# A minibinder against a Fibrobacter phage baseplate plug protein

The binder covers a surface of strands and adjoining loops on a phage baseplate plug family protein from Fibrobacter. It offers the target's first strand an exposed backbone partner, while its helices lie over a hydrophobic patch with a polar rim.

Target, possibly one domain of the protein: MKSYVVPMSVEGSAYFTQTVNLSGQAFSFRFLWNERDQHFYMDVETTDGKKNSVKLVPNNALLGKSSVTDLGDFYLLSQDSSADPEKIEYSQYGSVWNLYWIPFDQEE

Starting binder, 63 residues: NEYPEISDAEFLRIYEFMRRRFGPAFDAEYAKAPKSSKAKDNVEYFRRAIVRLIARFFGIRRQ

This is the structural model for those sequences.
């Protein structure tokens, strides 16, 4: 199964929705900026379940132990080795820190 | 699916970030990754190793 970048480029919006097929499963997303704690949050739904208010923090398995999917997880990662995961900012989502879908390894 | 696939170069840069930021802990998880007998070339082995490593490393650090 392939790994993908989940686009977060939202011009003039602190809120957006998407629907996509990942690894043969349909996903529905809602992304929302939280002014109080200065992070994006994600609501995720599949036919198997949903998880709301997932805080998008760097270097973390974002769904974790959930009923949403058993095919993979989402990760907020950076290609910029100078990026500070403790100081993520609004403008860095979808640029410095990118949201990735990474399926679990299917090897025996 | 319309989303861009993560390229080999992108995986390598993410891997380099992890090595720089997490050091020996990250390298130790890489050494634990099971090796596939099905891969036909070094590039596919490397991709799969990175995928396993990301999943294992951040799964362990998730509290």
């Amino acid at each position: 199964m392939k790994s993908y970048v989940v686009p977060m480029s939202v011009e003039g919006s602190a809120y957006f929705t998407q629907t996509v097929n990942l690894s043969g499963q349909a996903f529905s997303f809602r992304f929302l900026w939280n002014e109080r704690d200065q992070h994006f949050y994600m609501d995720v739904e599949t036919t198997d379940g949903k998880k709301n208010s997932v805080k998008l923090v760097p270097n973390n398995a974002l769904l974790g132990k959930s009923s949403v999917t058993d095919l993979g997880d989402f990760y907020l990662l950076s290609q910029d080795s100078s990026a500070d995961p403790e100081k993520i900012e609004y403008s860095q989502y979808g640029s410095v820190w990118n949201l990735y879908w990474i399926p679990f390894d299917q090897e025996e | 699916n319309e989303y861009p696939e993560i390229s080999d170069a992108e995986f390598l840069r993410i891997y380099e970030f992890m090595r720089r930021r997490f050091g020996p802990a990250f390298d130790a998880e890489y050494a634990k990754a099971p090796k596939s007998s099905k891969a036909k070339d070094n590039v596919e082995y490397f991709r799969r190793a990175i995928v396993r490593l990301i999943a294992r490393f951040f799964g362990i650090r998730r509290q």

Every structure and outcome here is a model's prediction, and binding has not been measured.

The binder's N-terminal loop pairs with target S3 and V5. Its first helix crosses target L77, Y100 and the loop around Q79, and its third covers target Y75 and I102. Each trial alters the binder and is compared with the parent sequence, the best design up to that point.

## Trial 1: E to H at position 5, A to E at position 55, R to Y at position 62

Predicted binding is much weaker, and the model cannot place the variant reliably. In the parent, binder E5 forms a salt bridge with target K2, which histidine is unlikely to replace. Position 55, in the third helix, gains a charge beside target Y75 and F104, while the tail residue R62 has no lasting contact to lose. The effects cannot be separated.

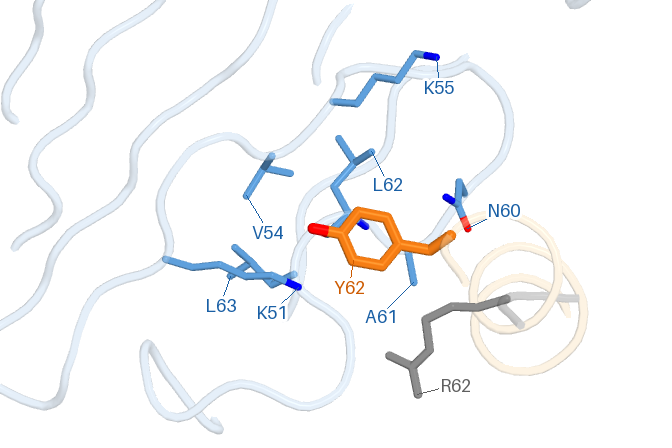
R to Y at position 62, overlaid on the parent's pose near target N60, A61 and L62, with the old side chain gray, the new one orange and the target blue. Here and below, any dashes link polar atoms that lie close in one sampled model; the text follows the consensus of the predictions, so the two can differ.

## Trial 2: I to V at position 6, R to L at position 13, R to F at position 48

This variant is expected to be a weaker binder, with an uncertain pose. Valine shortens a side chain that rests on target S3, Y4 and Y100. Leucine cannot make binder R13's hydrogen bond to target Q79, nor phenylalanine the salt bridges from binder R48 to target D105 and E107. Any of these could matter.

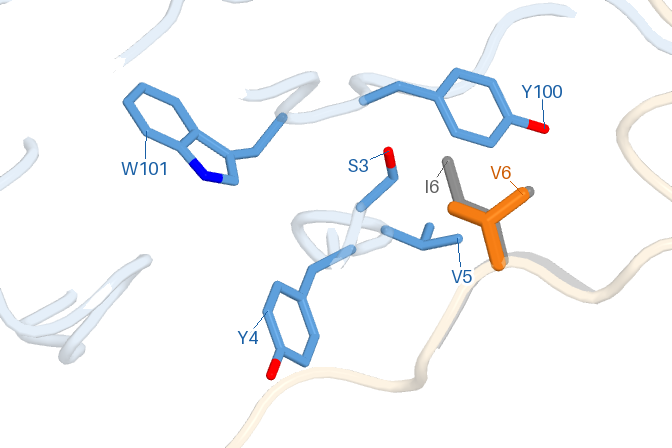
I to V at position 6, with target S3, Y4 and Y100.

## Trial 3: P to L at position 4, E to L at position 5, E to Y at position 10

By the model, the result is far less likely to bind. No dependable pose emerges. Binder P4 pairs its backbone with target V5, and leucine probably loosens that stretch. The other substitutions remove the charge facing target K2 and the carboxylate that hydrogen-bonds to target Q79 and Y100.

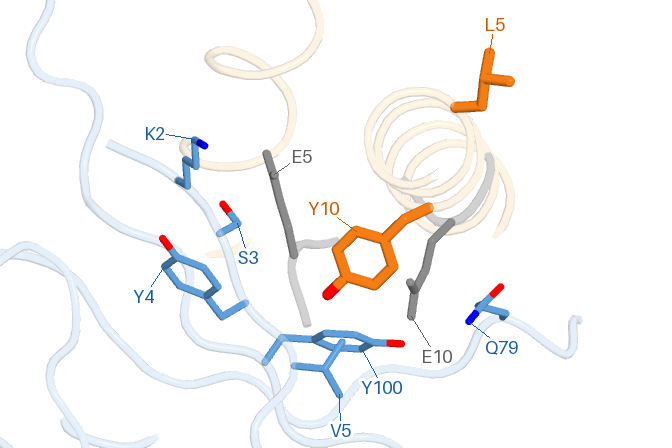
E to L at position 5 and E to Y at position 10, overlaid on the parent's pose near target K2, Q79 and Y100.

## Trial 4: R to L at position 20, S to L at position 37, R to Y at position 62

Predicted binding is essentially unchanged, so the parent stays. In the first helix, L20 only grazes target S81, where arginine rests against it. Loop position 37 stays clear of the target, and binder Y62 just brushes target D105. Tyrosine being tolerated here suggests that trial 1's loss comes from position 5 or 55.

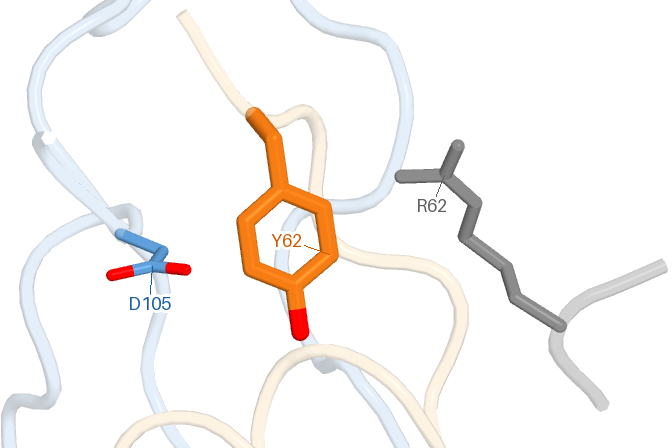
R to Y at position 62 near target D105, with the old binder overlaid on the new pose.

## Trial 5: R to G at position 20

Again, predicted binding hardly moves. Glycine gives up the contact with target S81 altogether, so that peripheral contact apparently contributes little.

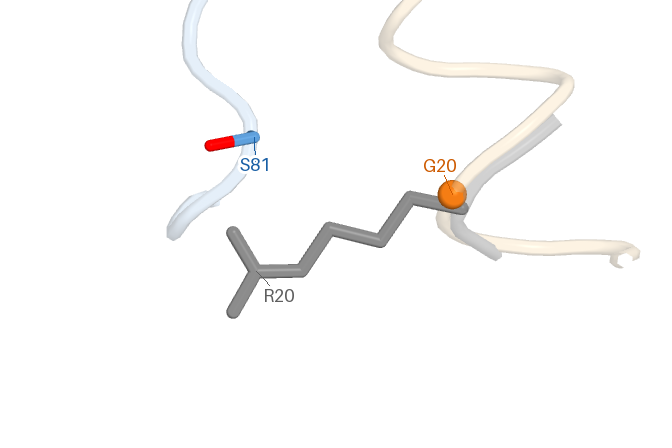
R to G at position 20, with target S81.

## Trial 6: E to W at position 10, F to S at position 17, M to S at position 18

These substitutions are predicted to diminish binding sharply, leaving the binder's placement unresolved. All lie in the first helix. Tryptophan puts a bulky ring where glutamate bonds to target Q79 and Y100. The serines strip away binder F17's packing against target S78, D80, S81 and W97, and binder M18's light touch on target N59 and L77.

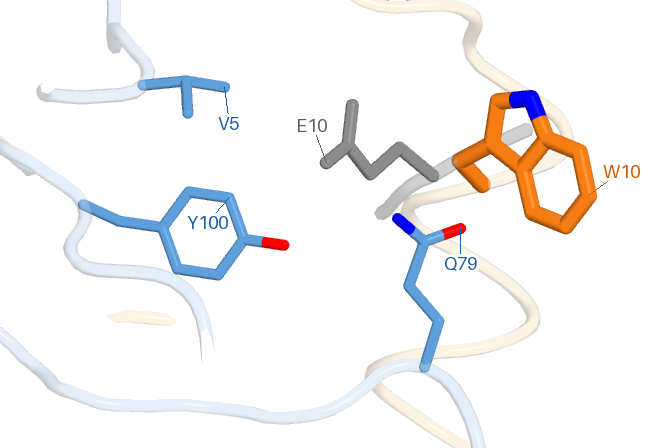
E to W at position 10, overlaid on the parent's pose near target V5, Q79 and Y100.

## Trial 7: K to T at position 38, R to L at position 52, R to F at position 62

A much weaker binder is expected, and the model settles on no pose. The loop residues K38 and R62 have no persistent target contacts in the parent. Binder R52, in the third helix, forms a salt bridge with target D105, making its loss the obvious, though unproven, suspect.

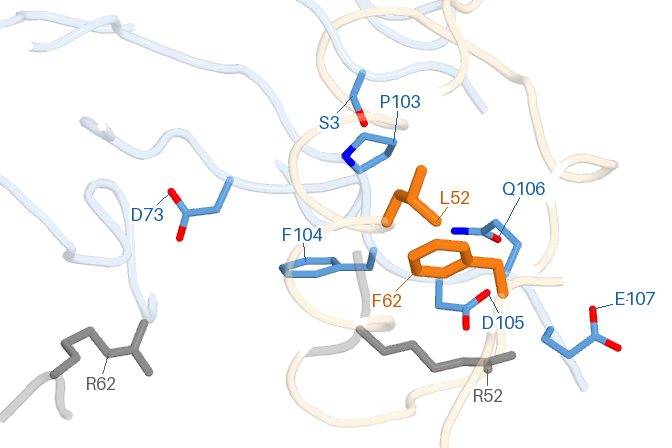
R to L at position 52 and R to F at position 62, overlaid on the parent's pose near target F104, D105 and E107.

## Trial 8: F to K at position 17

This substitution alone makes predicted binding far weaker and the pose unreliable. Lysine might seem a good partner for target D80, but the phenylalanine it replaces also lies against target S78, S81 and W97. The site probably prefers a nonpolar side chain, since partly burying a charge is costly.

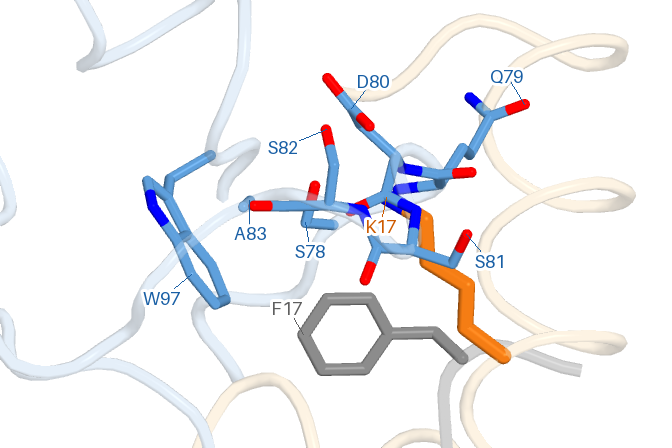
F to K at position 17, overlaid on the parent's pose near target S78, D80, S81 and W97.

## Trial 9: R to G at position 13

The substitution is predicted to boost binding greatly, and the variant becomes the parent sequence. Arginine packs and hydrogen-bonds with target Q79, whereas glycine merely skims S78 and Q79. Binder E10 also loses its bond to Q79. Elsewhere, binder N1 gains packing on target V20 and a hydrogen bond to the N21 backbone, and binder A55 meets target F104. Removing a long side chain may let the whole binder seat better, outweighing the lost bonds.

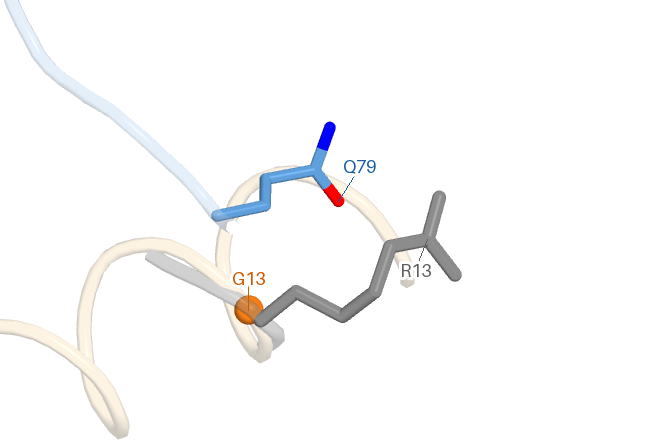
R to G at position 13, with target Q79.

## Trial 10: A to V at position 39, I to T at position 54, F to M at position 58

Predicted binding is much weaker than for the new parent, with no trustworthy pose. All three sit in the third helix, where A39 only brushes target E107. Threonine brings a hydroxyl into binder I54's hydrophobic contact with target Y75 and I102, and methionine removes the ring lying on target N59 and Y75. Poorer coverage of this patch is a plausible cause.

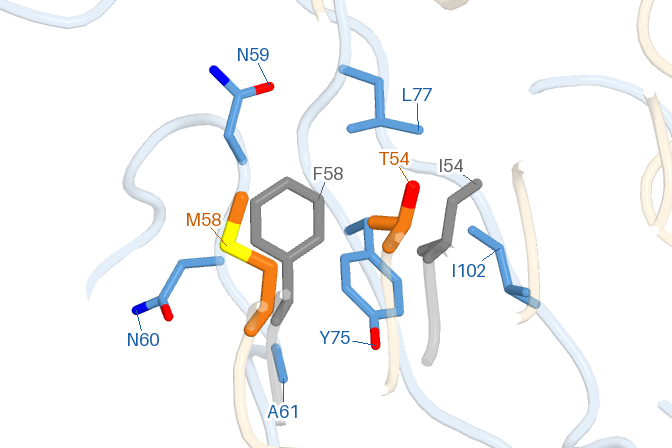
I to T at position 54 and F to M at position 58, with target N59, Y75, L77 and I102.

## Trial 11: E to P at position 2, F to M at position 17, I to R at position 60

The model finds this variant more likely to bind, and all three substitutions are carried forward. Binder M17 keeps target S78 and S81, adds Q79, and lets go of D80 and W97. Flexible and nonpolar, it may follow this loop well. Binder P2 has no stable target contact but could stiffen the N-terminus, while R60 in the tail gives up isoleucine's packing on target F104. The contacts alone do not explain the gain.

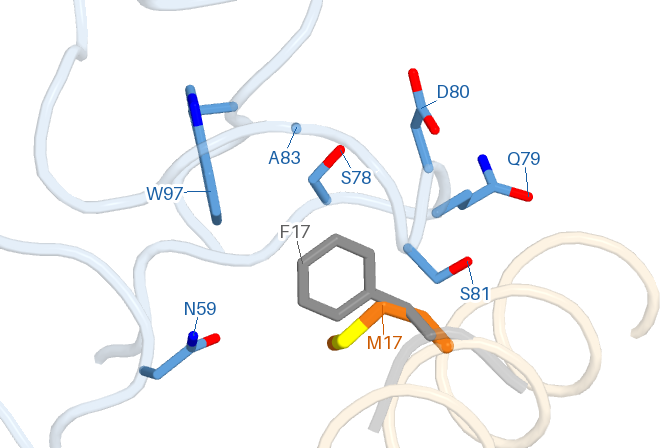
F to M at position 17, with target S78, Q79, S81 and W97.

## Trial 12: Y to K at position 3, I to N at position 6, F to N at position 58

Predicted binding becomes far weaker, and the model cannot dock the variant with confidence. Binder Y3 lies against target Y4 through P7, V20 and L22, and hydrogen-bonds to Q18. Binder I6 covers target Y4 and Y100, and binder F58 covers Y75 and L77. Making all three strongly polar probably undermines both ends of the interface.

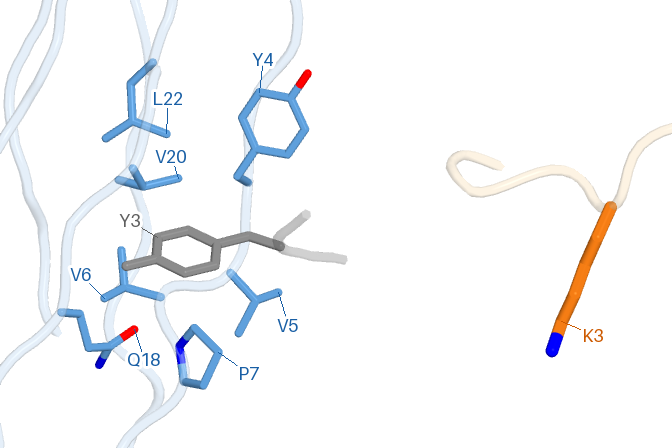
Y to K at position 3, overlaid on the parent's pose near target V6, P7, Q18, V20 and L22.

## Trial 13: I to L at position 14, K to P at position 38, A to R at position 55

This is expected to be a stronger binder, and it becomes the parent sequence. In the first helix, L14 retains target L77 and Y100 and adds Q79. Binder R55 turns alanine's glancing contact into packing on target F104 and a hydrogen bond to its backbone, a natural use of arginine's long stem and polar tip. Binder P38 drops lysine's contact with target E107. Meanwhile binder V51 gains target Q106, and binder R48 loses its salt bridge to D105. No one substitution can take the credit.

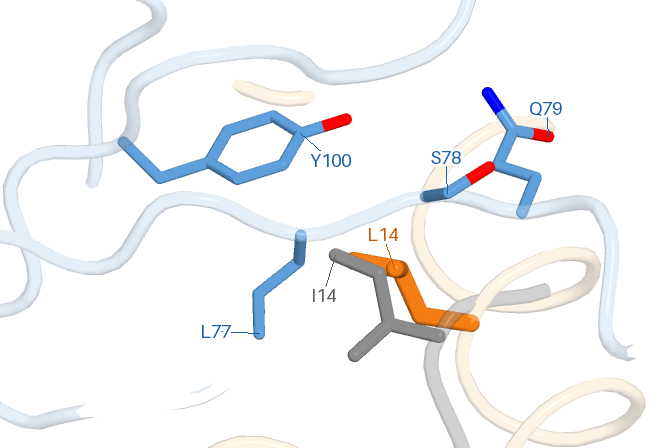
I to L at position 14, with target L77, Q79 and Y100.

## Trial 14: P to W at position 4, R to S at position 21, G to V at position 59

The combination is predicted to diminish binding greatly. Binder W4 keeps the backbone bond to target V5 and adds packing on P7 and V20, but the pose shifts and binder N1 loses target Y4, V20 and N21. The ring may displace the N-terminus. Binder S21, in the first helix, and V59, in the tail, shed only faint contacts, although valine may strain a backbone suited to glycine.

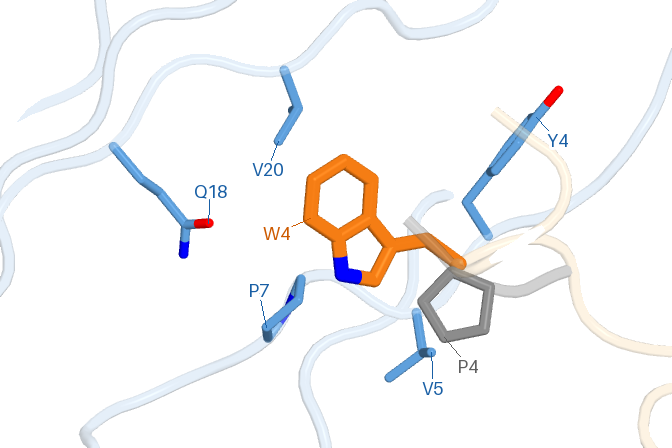
P to W at position 4, with target V5, P7 and V20.

## Trial 15: A to T at position 9, F to M at position 11, I to L at position 54

Although the substitutions are modest, predicted binding is much weaker. First-helix positions 9 and 11 still only graze target Q79 and S3, respectively. Binder L54 keeps target L77 but trades Y75 for I102. Nearby, binder V51 loses target Q106 and binder R55 its bond to F104, hinting that the third helix sits differently. Losing the F11 ring could also disturb the binder's own packing.

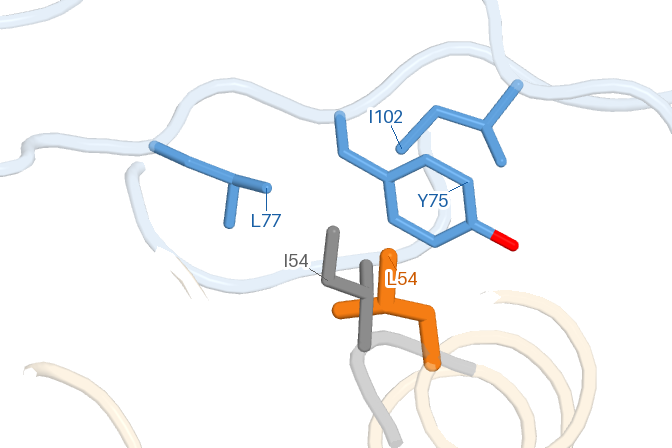
I to L at position 54, with target Y75, L77 and I102.

## Trial 16: P to V at position 4, M to Y at position 17, Y to F at position 30

This variant is much less likely to bind, by the model. Binder Y17 exchanges target Q79 for S78, D80 and W97, keeps S81, and hydrogen-bonds to N59. Binder F30, in the second helix, stays away from the target. Binder V4 preserves the backbone pairing, yet N1 again loses target Y4, V20 and N21. That echo of trial 14 suggests proline holds the N-terminus in place.

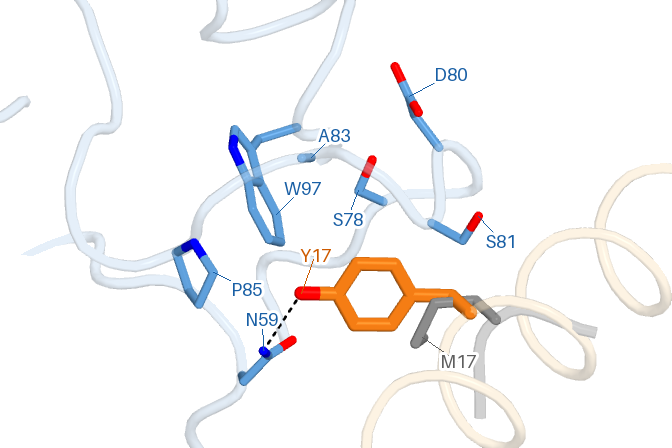
M to Y at position 17, with target N59, S78, D80, S81 and W97.

## Trial 17: Y to L at position 3, I to R at position 54, R to Q at position 55

The expected result is a far weaker binder, whose position the model cannot fix. Leucine lacks binder Y3's broad ring and cannot hydrogen-bond to target Q18. Binder R54 brings a charge onto target Y75 and L77, and the shorter Q55 may not reach the backbone of target F104. Each could contribute.

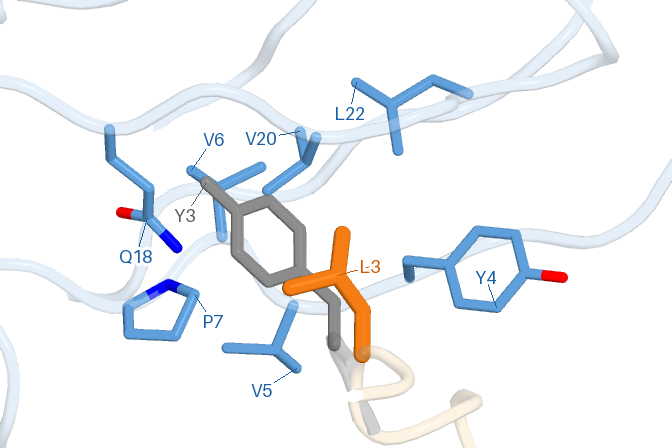
Y to L at position 3, overlaid on the parent's pose near target V6, Q18, V20 and L22.

## The best design and what this target wants

The best design comes from trial 13, carrying P2, G13, L14, M17, P38, R55 and R60. Its predicted binding is much stronger than the starting binder's, with a confidently modelled interface.

Final binder: NPYPEISDAEFLGLYEMMRRRFGPAFDAEYAKAPKSSPAKDNVEYFRRAIVRLIRRFFGRRRQ

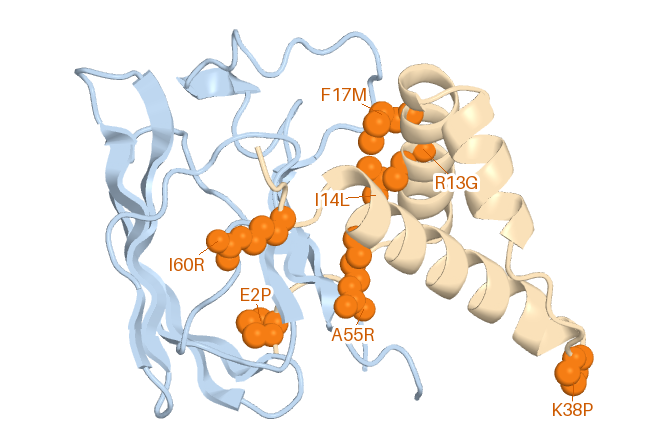
The whole final complex, with the target pale blue, the binder pale orange and the side chains that differ from the start as orange spheres.

Along the target's first strand, the predictions favor backbone pairing through binder P4 and I6, tyrosine at position 3 against target V20 and L22, and glutamate at position 5 facing target K2. In the first helix they favor glutamate at 10 for target Y100, glycine at 13 beside target Q79, and nonpolar side chains at 14 and 17, leucine and methionine in the best design. Position 20 is forgiving. In the third helix they favor V51 on target I102, I54 and F58 over target Y75 and L77, and arginine at 55 reaching target F104.

The predictions argue against lysine at position 17, restoring arginine at 13, replacing proline at 4, and polar or charged side chains at 6, 54 and 58. Only the first two warnings rest on single substitutions; the others are inferred from combinations. An added contact or hydrogen bond appears to be worth little if it unsettles the rest of the interface.